Minibinder substitutions on a WYL domain-containing protein from Actinomycetes

The site on this target, a WYL domain-containing protein from Actinomycetes, asks a small binder to do two unlike things at once. Much of the surface is greasy and aromatic, with two tryptophans and two phenylalanines, and it rewards close packing. Between these lie a glycine-rich loop, whose exposed backbone wants hydrogen bonds, and an arginine that wants a negative partner. A side chain that suits one patch can easily spoil its neighbour. The binder is a helical minibinder of 79 residues. Both the structures and the effects described here are computed from models of the interface; none has been measured in an experiment.

Target sequence: MTAPDRGDEAAAWPCRGSAVLALLASTVARFAPGGSTVEHVTATTCRLTLGAWSWPGLAGLLLTFDADLTAIEPAELRQALHALRTRITTALRPSPRLDGRSQE

Starting binder sequence: SMREKLKELLRKLVAVLEQYVGEHPPLQAPIDKAKSLIADPDVTAKEVKIQLLAGKNQSPPEVQPKVQAIIDEFNELMR

Computed backbone of the complex, before any changes:
Amino acid sequence: MTAPDRGDEAAAWPCRGSAVLALLASTVARFAPGGSTVEHVTATTCRLTLGAWSWPGLAGLLLTFDADLTAIEPAELRQALHALRTRITTALRPSPRLDGRSQE
Amino acid sequence: SMREKLKELLRKLVAVLEQYVGEHPPLQAPIDKAKSLIADPDVTAKEVKIQLLAGKNQSPPEVQPKVQAIIDEFNELMR
């Protein structure tokens, strides 16, 4: 029986995902976490593949590159980013109490 | 120097992760990345920040608070 020895076994990093970043592959490679891969896509974009211990943690790591993200996989990573979007939208709402006070 | 203080934070990260790499072999990858930056004469604060955050998020939950303490030191250093 073959035994899996790879670092991407289910017990190692339960969450693995990828995204295309609007950054040069050479730039992203400089900052890439250990165990990730960076692949050239276009002259101005690359794909970063990496693992983490949670989907929110993986989403947070992608955001640290401070660049547009597309082609985000898998669905669980997209869902984590959607949850973050909702939290950010809520956080950016003007306070109703402060808005009412300022009219006075 | 600022660069040497940043490298000391990476050494703390390596020390923490090495305690757990026997139980979690994939932690060897962030250990190796951190060591490469320690050896880099041109390491930047941004590179260190990303690797500390990666070290936390790539670690099991029991390890994450120990790495967070190093991130807190980084945040104080950069204040």

In the starting model, the binder's second helix lies near target residues Trp13 and Gly34, and its third helix runs along Phe31, Leu61 and Gly57. The loop after the third helix meets Trp53. Each step below is compared with the parent, meaning the best design so far.

Step 1 makes N57L/P60M. Binder Asn57, near the end of the third helix, packs on target Gly57 and Leu61 and shares a backbone hydrogen bond with Trp53. Binder Pro60, in the loop, packs on Trp53. The N57L/P60M variant's affinity for the target is predicted to be much lower than the parent's, so the starting design remains the parent. The model finds no reliable placement for the variant, so its contacts cannot be read. Losing the rigid proline may loosen the loop, but the pair does not show which substitution matters.

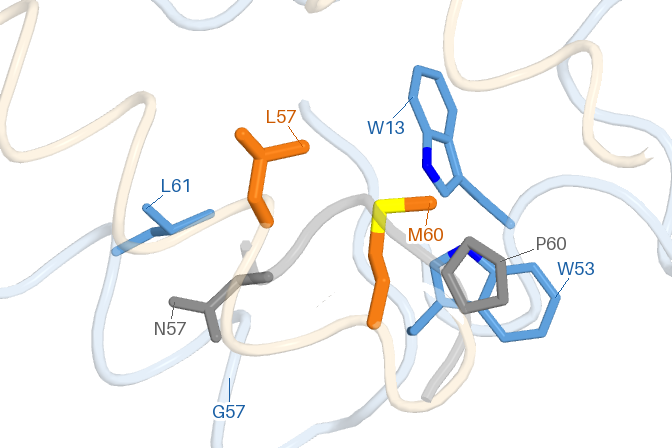
Close-up of N57L/P60M laid onto the earlier design's pose, with the old side chains gray, the new ones orange and target residues Trp13, Trp53, Gly57 and Leu61 blue. Throughout, dashed lines are the polar contacts of just the one model drawn; a bond that most other predictions lack is treated as absent in the text.

Step 2 makes P26E/I50H. Binder Pro26, on the second helix, packs on target Ala12 and Trp13, while binder Ile50, on the third, packs on Phe31. Binding to the target after P26E/I50H is predicted to be improved, tentatively, and the pair is carried forward into a new parent. Glu26 keeps Trp13 and adds a hydrogen bond to Trp53; His50 touches Phe31, Thr64 and Phe65. Binder Gln51 loses its hydrogen bond to the backbone of Phe31. The likely gain is polar contact beside the aromatic rings, though the credit is shared.

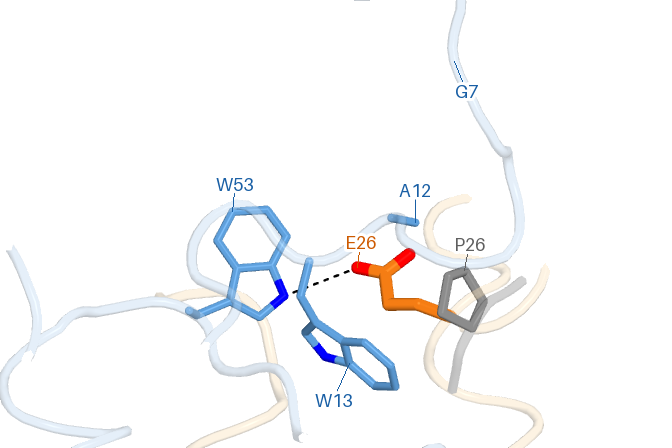
Close-up of P26E, with target residues Gly7, Ala12, Trp13 and Trp53.

Step 3 makes K46R/E47D. In the parent, binder Lys46 and Glu47, neighbours on the third helix, both pack on target Phe31. As a variant of the parent, K46R/E47D is predicted to be a weaker binder of the target, and it is not kept. Arg46 still packs on Phe31, and Asp47 trades that packing for a salt bridge with Arg30. A new salt bridge would be expected to help, so the contacts do not explain the result.

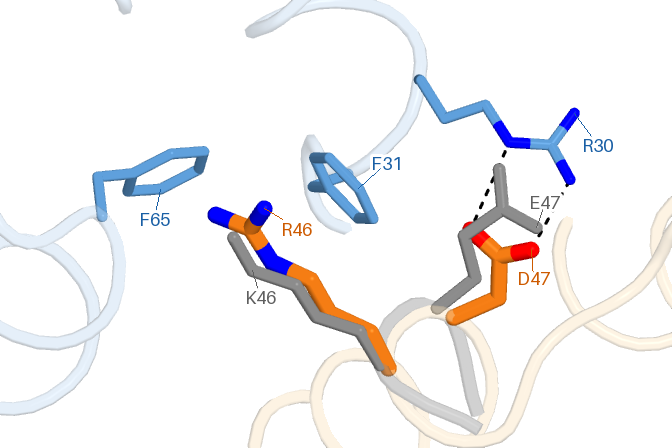
Close-up of K46R/E47D, with target residues Arg30, Phe31 and Phe65.

Step 4 makes E47D/N57Y. Binder Glu47 again starts out packed on target Phe31, and Asn57 has its packing on Gly57 and Leu61 and its backbone bond with Trp53. Binding with E47D/N57Y is predicted to improve, and both substitutions enter the new parent. Asp47 forms a salt bridge with Arg30, joined by one from binder Asp40. Tyr57 keeps all of Asn57's contacts, and Gln51 now hydrogen-bonds to the backbone of Phe31 and Ala32. Negative charge around Arg30 probably contributes, but step 3 had the Asp47 bridge without a gain, so it is not sufficient alone.

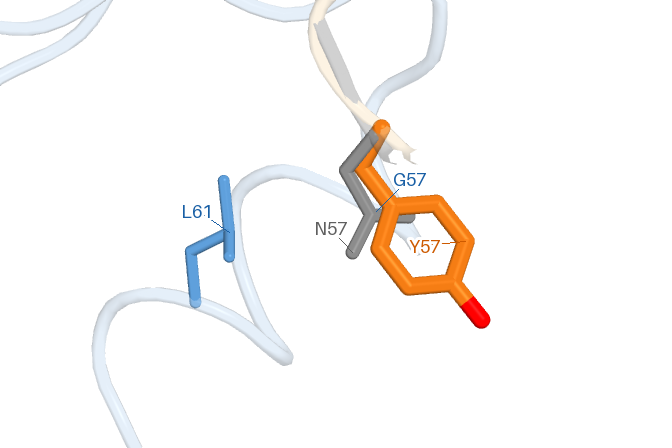
Close-up of N57Y, with target residues Gly57 and Leu61.

Step 5 makes E26V/H50I. Binder Glu26 packs on target Ala12 and Trp13 and hydrogen-bonds to Trp53; His50 packs on Phe31 and Thr64 and hydrogen-bonds to Thr64. The E26V/H50I variant's affinity is predicted to be close to the parent's, and the parent stays. Val26 spreads over Ala11, Ala12, Trp13 and Trp53, whereas Ile50 keeps only Phe31. Binder Ala29 gains Trp13, but Gln51 loses its bond to Ala32 and the backbone of Gln58 its bond to Trp53. Greasy packing appears to make up for the lost polar contacts.

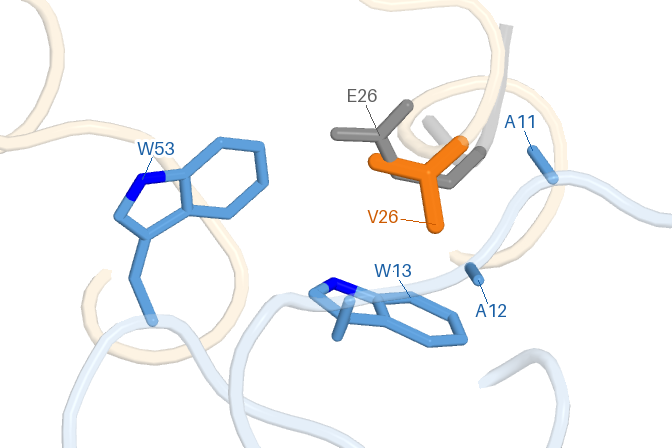
Close-up of E26V, with target residues Ala11, Ala12, Trp13 and Trp53.

Step 6 makes K33F/Y57L. Binder Lys33, on the second helix, hydrogen-bonds to the backbone of target Ala29, Arg30 and Ala32, and Tyr57 packs on Gly57 and Leu61. Binding to the target after K33F/Y57L is predicted to be greatly reduced, tentatively, and the parent stays. Leu57 keeps the packing and the backbone bond with Trp53, but Phe33 only grazes the stretch that Lys33 held, and Gln51 loses both its hydrogen bonds. Phenylalanine's side chain cannot hydrogen-bond as lysine's does, which probably hurts, though Y57L may share the blame.

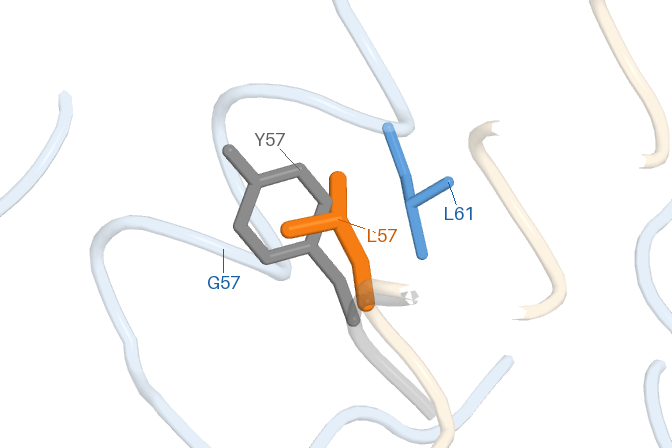
Close-up of Y57L, with target residues Gly57 and Leu61.

Step 7 makes A29V/K46Q. Binder Ala29 packs on target Gly34, and Lys46 on Phe31. As a variant of the parent, A29V/K46Q is predicted to be a weaker binder, and it is set aside. Val29 touches Trp13 as well as Gly34, Gln46 stays on Phe31, and binder Leu53 gains Thr64. Against this, Lys33 loses its hydrogen bonds to Ala29 and Arg30, and Asp40 its salt bridge with Arg30. Those polar losses probably outweigh the added packing.

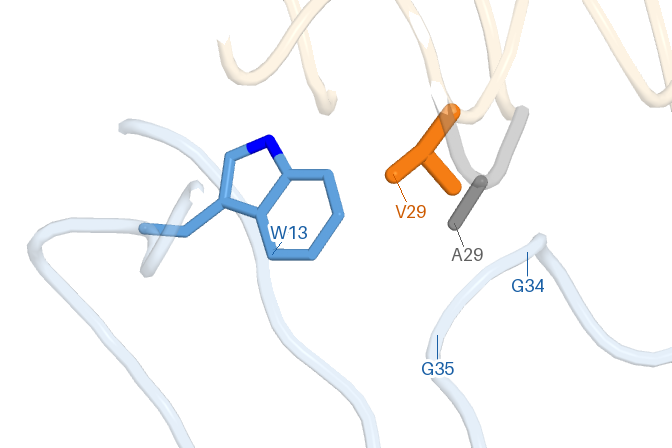
Close-up of A29V, with target residues Trp13, Gly34 and Gly35.

Step 8 makes K46R/D72E. Binder Lys46 packs on target Phe31, and Asp72, on the fourth helix, has no lasting contact with the target. Binding with K46R/D72E is predicted to hold at about the parent's level, and the parent stays. Arg46 still packs on Phe31 and Glu72 remains clear of the target. Both substitutions preserve charge, which fits the small effect.

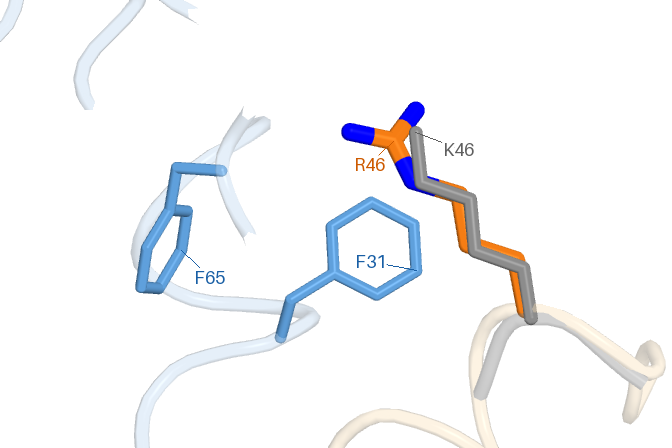
Close-up of K46R, with target residues Phe31 and Phe65.

Step 9 makes E26R/L53D. Binder Glu26 has its packing on target Ala12 and Trp13 and its hydrogen bond to Trp53; Leu53, on the third helix, sits loosely beside Leu61 and Thr64. The E26R/L53D variant's affinity is predicted to be lower than the parent's, and the parent stays. Arg26 packs on Ala11, Ala12 and Trp13 and hydrogen-bonds to the backbone of Ala11, but the bond to Trp53 is gone, as is the one from the Gln58 backbone. Asp53 remains only loosely placed, and a charge beside greasy Leu61 is a plausible cost.

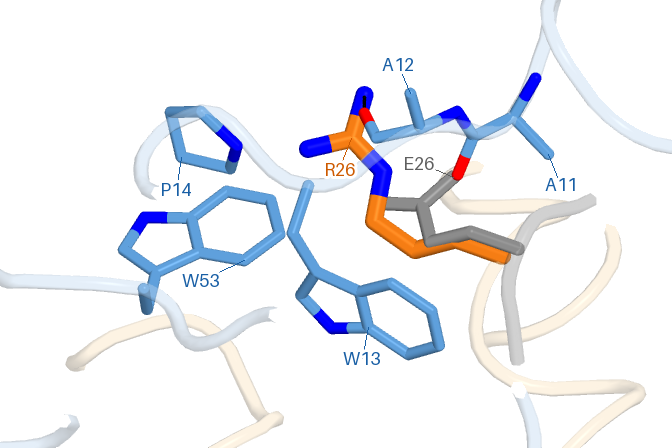
Close-up of E26R, with target residues Ala11, Ala12, Trp13, Pro14 and Trp53.

Step 10 makes P25Y/P60M. Binder Pro25 has no lasting contact with the target, while Pro60 packs on target Trp53. Binding to the target after P25Y/P60M is predicted to be greatly reduced, tentatively, so the parent stays. The model again gives no trustworthy placement. Both substitutions remove a proline, so lost stiffness is a possible cause, but no contacts are available to test it.

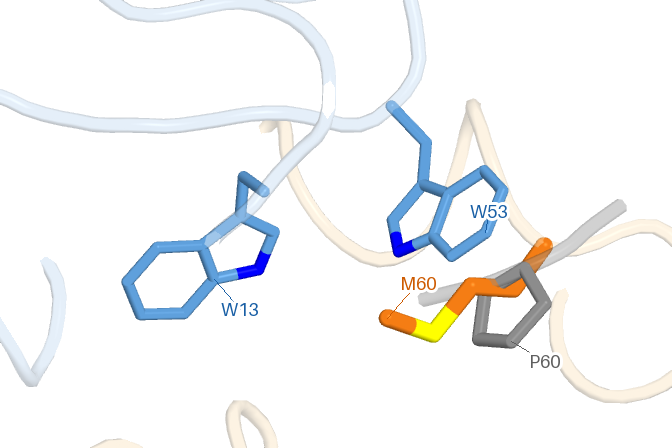
Close-up of P60M laid onto the earlier design's pose, with target residues Trp13 and Trp53.

Step 11 makes L37I/D47H. Binder Leu37, on the second helix, lightly touches target Arg30, and Asp47 forms a salt bridge with it. As a variant of the parent, L37I/D47H is predicted to be a weaker binder, and the parent stays. Ile37 loses its slight contact. His47 packs on Arg30 and Phe31 and hydrogen-bonds to the backbone of Arg30, but Asp40 loses its salt bridge and Gln51 its bond to Ala32. Histidine lacks aspartate's negative charge, a likely handicap beside an arginine.

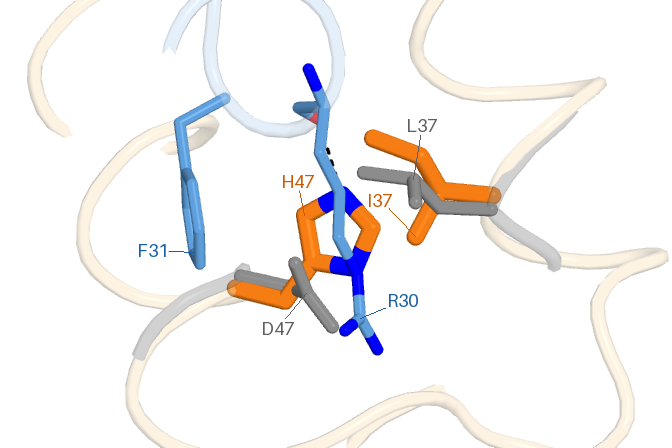
Close-up of L37I/D47H, with target residues Arg30 and Phe31.

Step 12 makes E26D/D47S. Binder Glu26 packs on target Ala12 and Trp13 and bonds to Trp53, and Asp47 pairs with Arg30. Binding with E26D/D47S is predicted to worsen, and the parent stays. Asp26 keeps the packing but hydrogen-bonds to the backbone of Trp13 instead of to Trp53. Ser47 packs on Phe31, Asp40 loses its salt bridge, and Lys33 loses its bond to Arg30. Neutral serine cannot pair with Arg30's charge, which probably accounts for part of the loss.

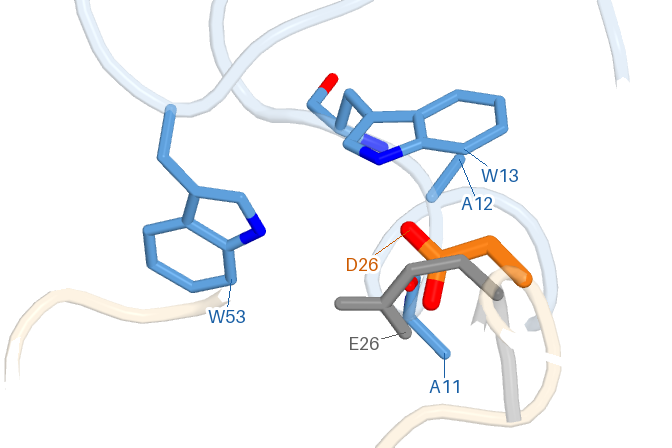
Close-up of E26D, with target residues Ala11, Ala12, Trp13 and Trp53.

Step 13 makes E26P/D47E, returning both positions to their starting residues. In the parent, binder Glu26 holds target Ala12, Trp13 and Trp53, and Asp47 holds Arg30. The E26P/D47E variant's affinity is predicted to be lower than the parent's, and the parent stays. Pro26 keeps Ala12 and Trp13 but not the bond to Trp53. Glu47 keeps the salt bridge and adds Phe31, and His50 gains a hydrogen bond to the backbone of Thr64. Gln51 loses both its bonds and the Gln58 backbone its bond to Trp53. With the charge pair intact, the lost hydrogen bonds are the likelier cause.

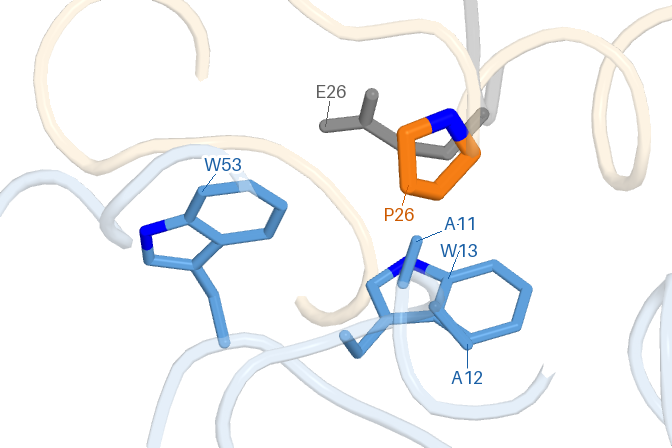
Close-up of E26P, with target residues Ala11, Ala12, Trp13 and Trp53.

Step 14 makes A29T/P60Y. Binder Ala29 packs on target Gly34, and Pro60 on Trp53. Binding to the target after A29T/P60Y is predicted to be greatly reduced, tentatively, and the parent stays. No dependable arrangement emerges from the model, so there are no new contacts to explain the drop. Tyrosine is much bulkier and less rigid than proline, which may matter in the loop.

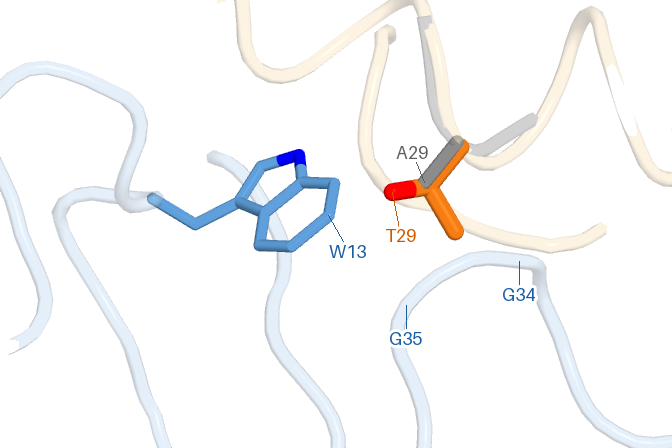
Close-up of A29T laid onto the earlier design's pose, with target residues Trp13, Gly34 and Gly35.

Step 15 makes L53T/S59Y. Binder Leu53 sits loosely near target Leu61 and Thr64, and Ser59, in the loop, lightly touches Trp53. As a variant of the parent, L53T/S59Y is predicted to be a much weaker binder, and the parent stays. Thr53 packs on Thr64 and Tyr59 on Trp13; Tyr57 gains Gly60 and Thr64, and Gln58 gains Pro33. Yet Tyr57 loses its backbone bond with Trp53, the Gln58 backbone its bond to Trp13, and His50 its packing on Thr64. The bulk of Tyr59 may disturb the end of the helix.

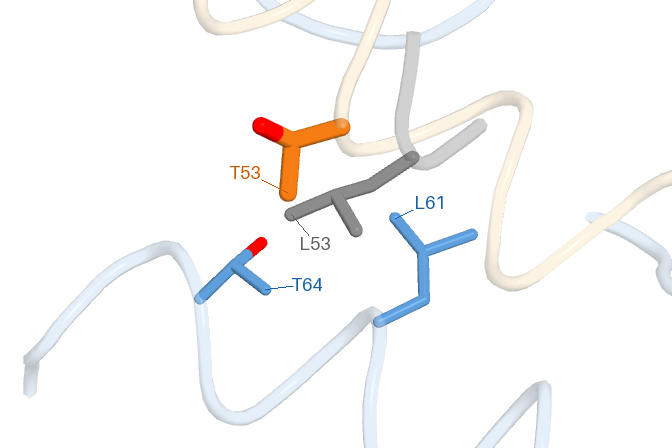
Close-up of L53T, with target residues Leu61 and Thr64.

Step 16 makes E26Y/A29P. Binder Glu26 packs on target Ala12 and Trp13 and bonds to Trp53, and Ala29 packs on Gly34. Binding with E26Y/A29P is predicted to hold at about the parent's level, and the parent stays. Tyr26 keeps these contacts and also packs on Trp53; Pro29 covers Gly34 and Gly35, and Gln58 gains Pro33. In exchange, Gln51 loses Ala32, and Gln58 loses its side-chain bond to Gly34 and its backbone bond to Trp53. Added aromatic packing plausibly offsets the lost hydrogen bonds.

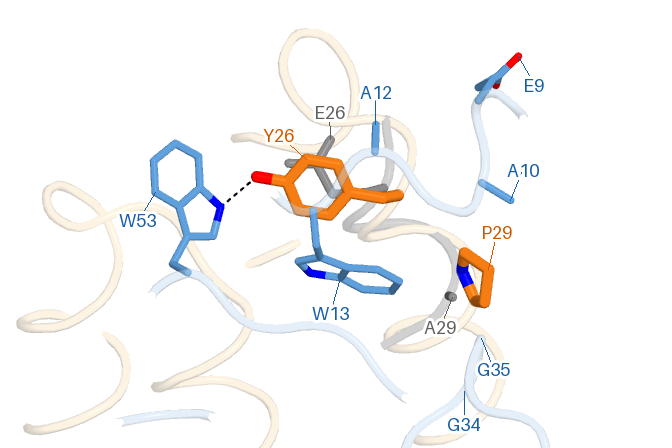
Close-up of E26Y/A29P, with target residues Glu9, Ala10, Ala12, Trp13, Gly34, Gly35 and Trp53.

Step 17 makes A54L/Q58P. Binder Ala54 packs on target Pro33. Gln58 packs on Trp13, its backbone bonds to Trp13 and Trp53, and its side chain bonds to the backbone of Gly34 and Gly51. The A54L/Q58P variant's affinity is predicted to be far lower than the parent's, and the parent stays. The modelled complex is too uncertain to read. Proline cannot replace glutamine's polar side chain, a likely part of the loss, but A54L is not separated from it.

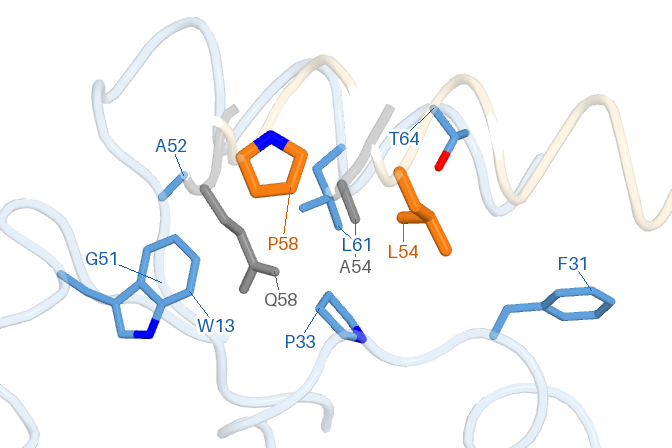
Close-up of A54L/Q58P, with target residues Trp13, Phe31, Pro33, Gly51, Ala52, Leu61 and Thr64.

Step 18 makes H50M/A54M. Binder His50 packs on target Phe31 and Thr64 and hydrogen-bonds to Thr64; Ala54 packs on Pro33. Binding to the target after H50M/A54M is predicted to be greatly reduced, tentatively, and the parent stays. Met50 touches Phe31, Thr64 and Phe65, Met54 reaches Pro33, Leu61 and Phe65, and Gln58 gains Pro33. The bonds from residue 50 to Thr64 and from Gln51 to Ala32 disappear. Packing increases, so contact alone does not explain the drop; crowding by two long side chains is one possibility.

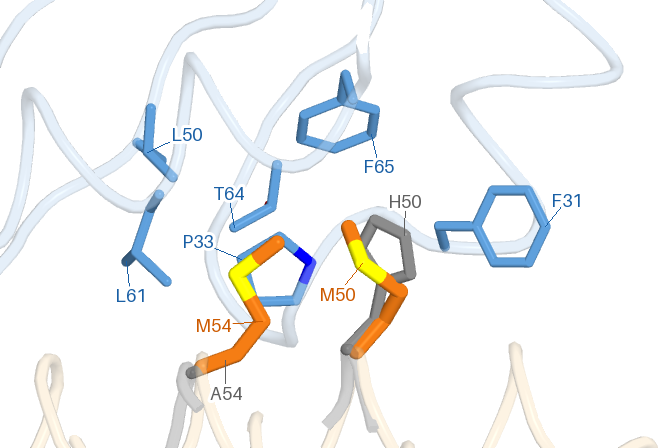
Close-up of H50M/A54M, with target residues Phe31, Pro33, Leu50, Leu61, Thr64 and Phe65.

The best design overall is the parent set at step 4, which carries P26E/I50H/E47D/N57Y. It is predicted to bind far more strongly than the starting design, and its modelled interface is confident.

Final binder sequence: SMREKLKELLRKLVAVLEQYVGEHPELQAPIDKAKSLIADPDVTAKDVKHQLLAGKYQSPPEVQPKVQAIIDEFNELMR

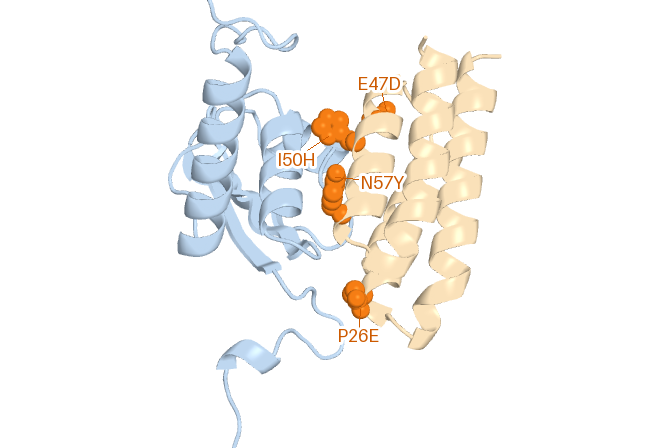
The whole final complex, with the target pale blue, the binder pale orange and the side chains that differ from the start shown as orange spheres.

What this target wants, as far as the predictions go, is a binder that packs on its aromatic residues without giving up hydrogen bonds to its backbone. The binder's polar anchors are Lys33, Gln51 and Gln58, which hold the target backbone from Ala29 to Gly34 and at Gly51. The predictions favor keeping them: the pairs that replace Lys33 or Gln58 fall far behind, though each has a second substitution. Near target Arg30, position 47 favors aspartate. Histidine and serine there come with losses, and so does glutamate, although it keeps the charge, so charge may not be the whole story.

Position 26, facing Trp13 and Trp53, is more forgiving. Glutamate is the choice carried forward, valine and tyrosine hold in their pairs, and arginine, aspartate and proline appear in weaker ones. Position 50, over Phe31, accepts histidine or isoleucine, while methionine appears only in a much weaker pair. Position 57 favors tyrosine, as leucine falls far behind in both its pairs. Lys46 can apparently become arginine at little cost in the final background, though not in the earlier one.

The main things to avoid are bulk and lost rigidity where the fit is close. Alanine at position 54 is favored over leucine or methionine. Position 29 suits alanine and tolerates proline, while valine and threonine come with losses. Pro60, against Trp53, looks worth keeping, since every pair that replaces it is predicted to be far weaker. Because substitutions were always tested in pairs, these preferences remain provisional, and single substitutions would be the clearest way to test them.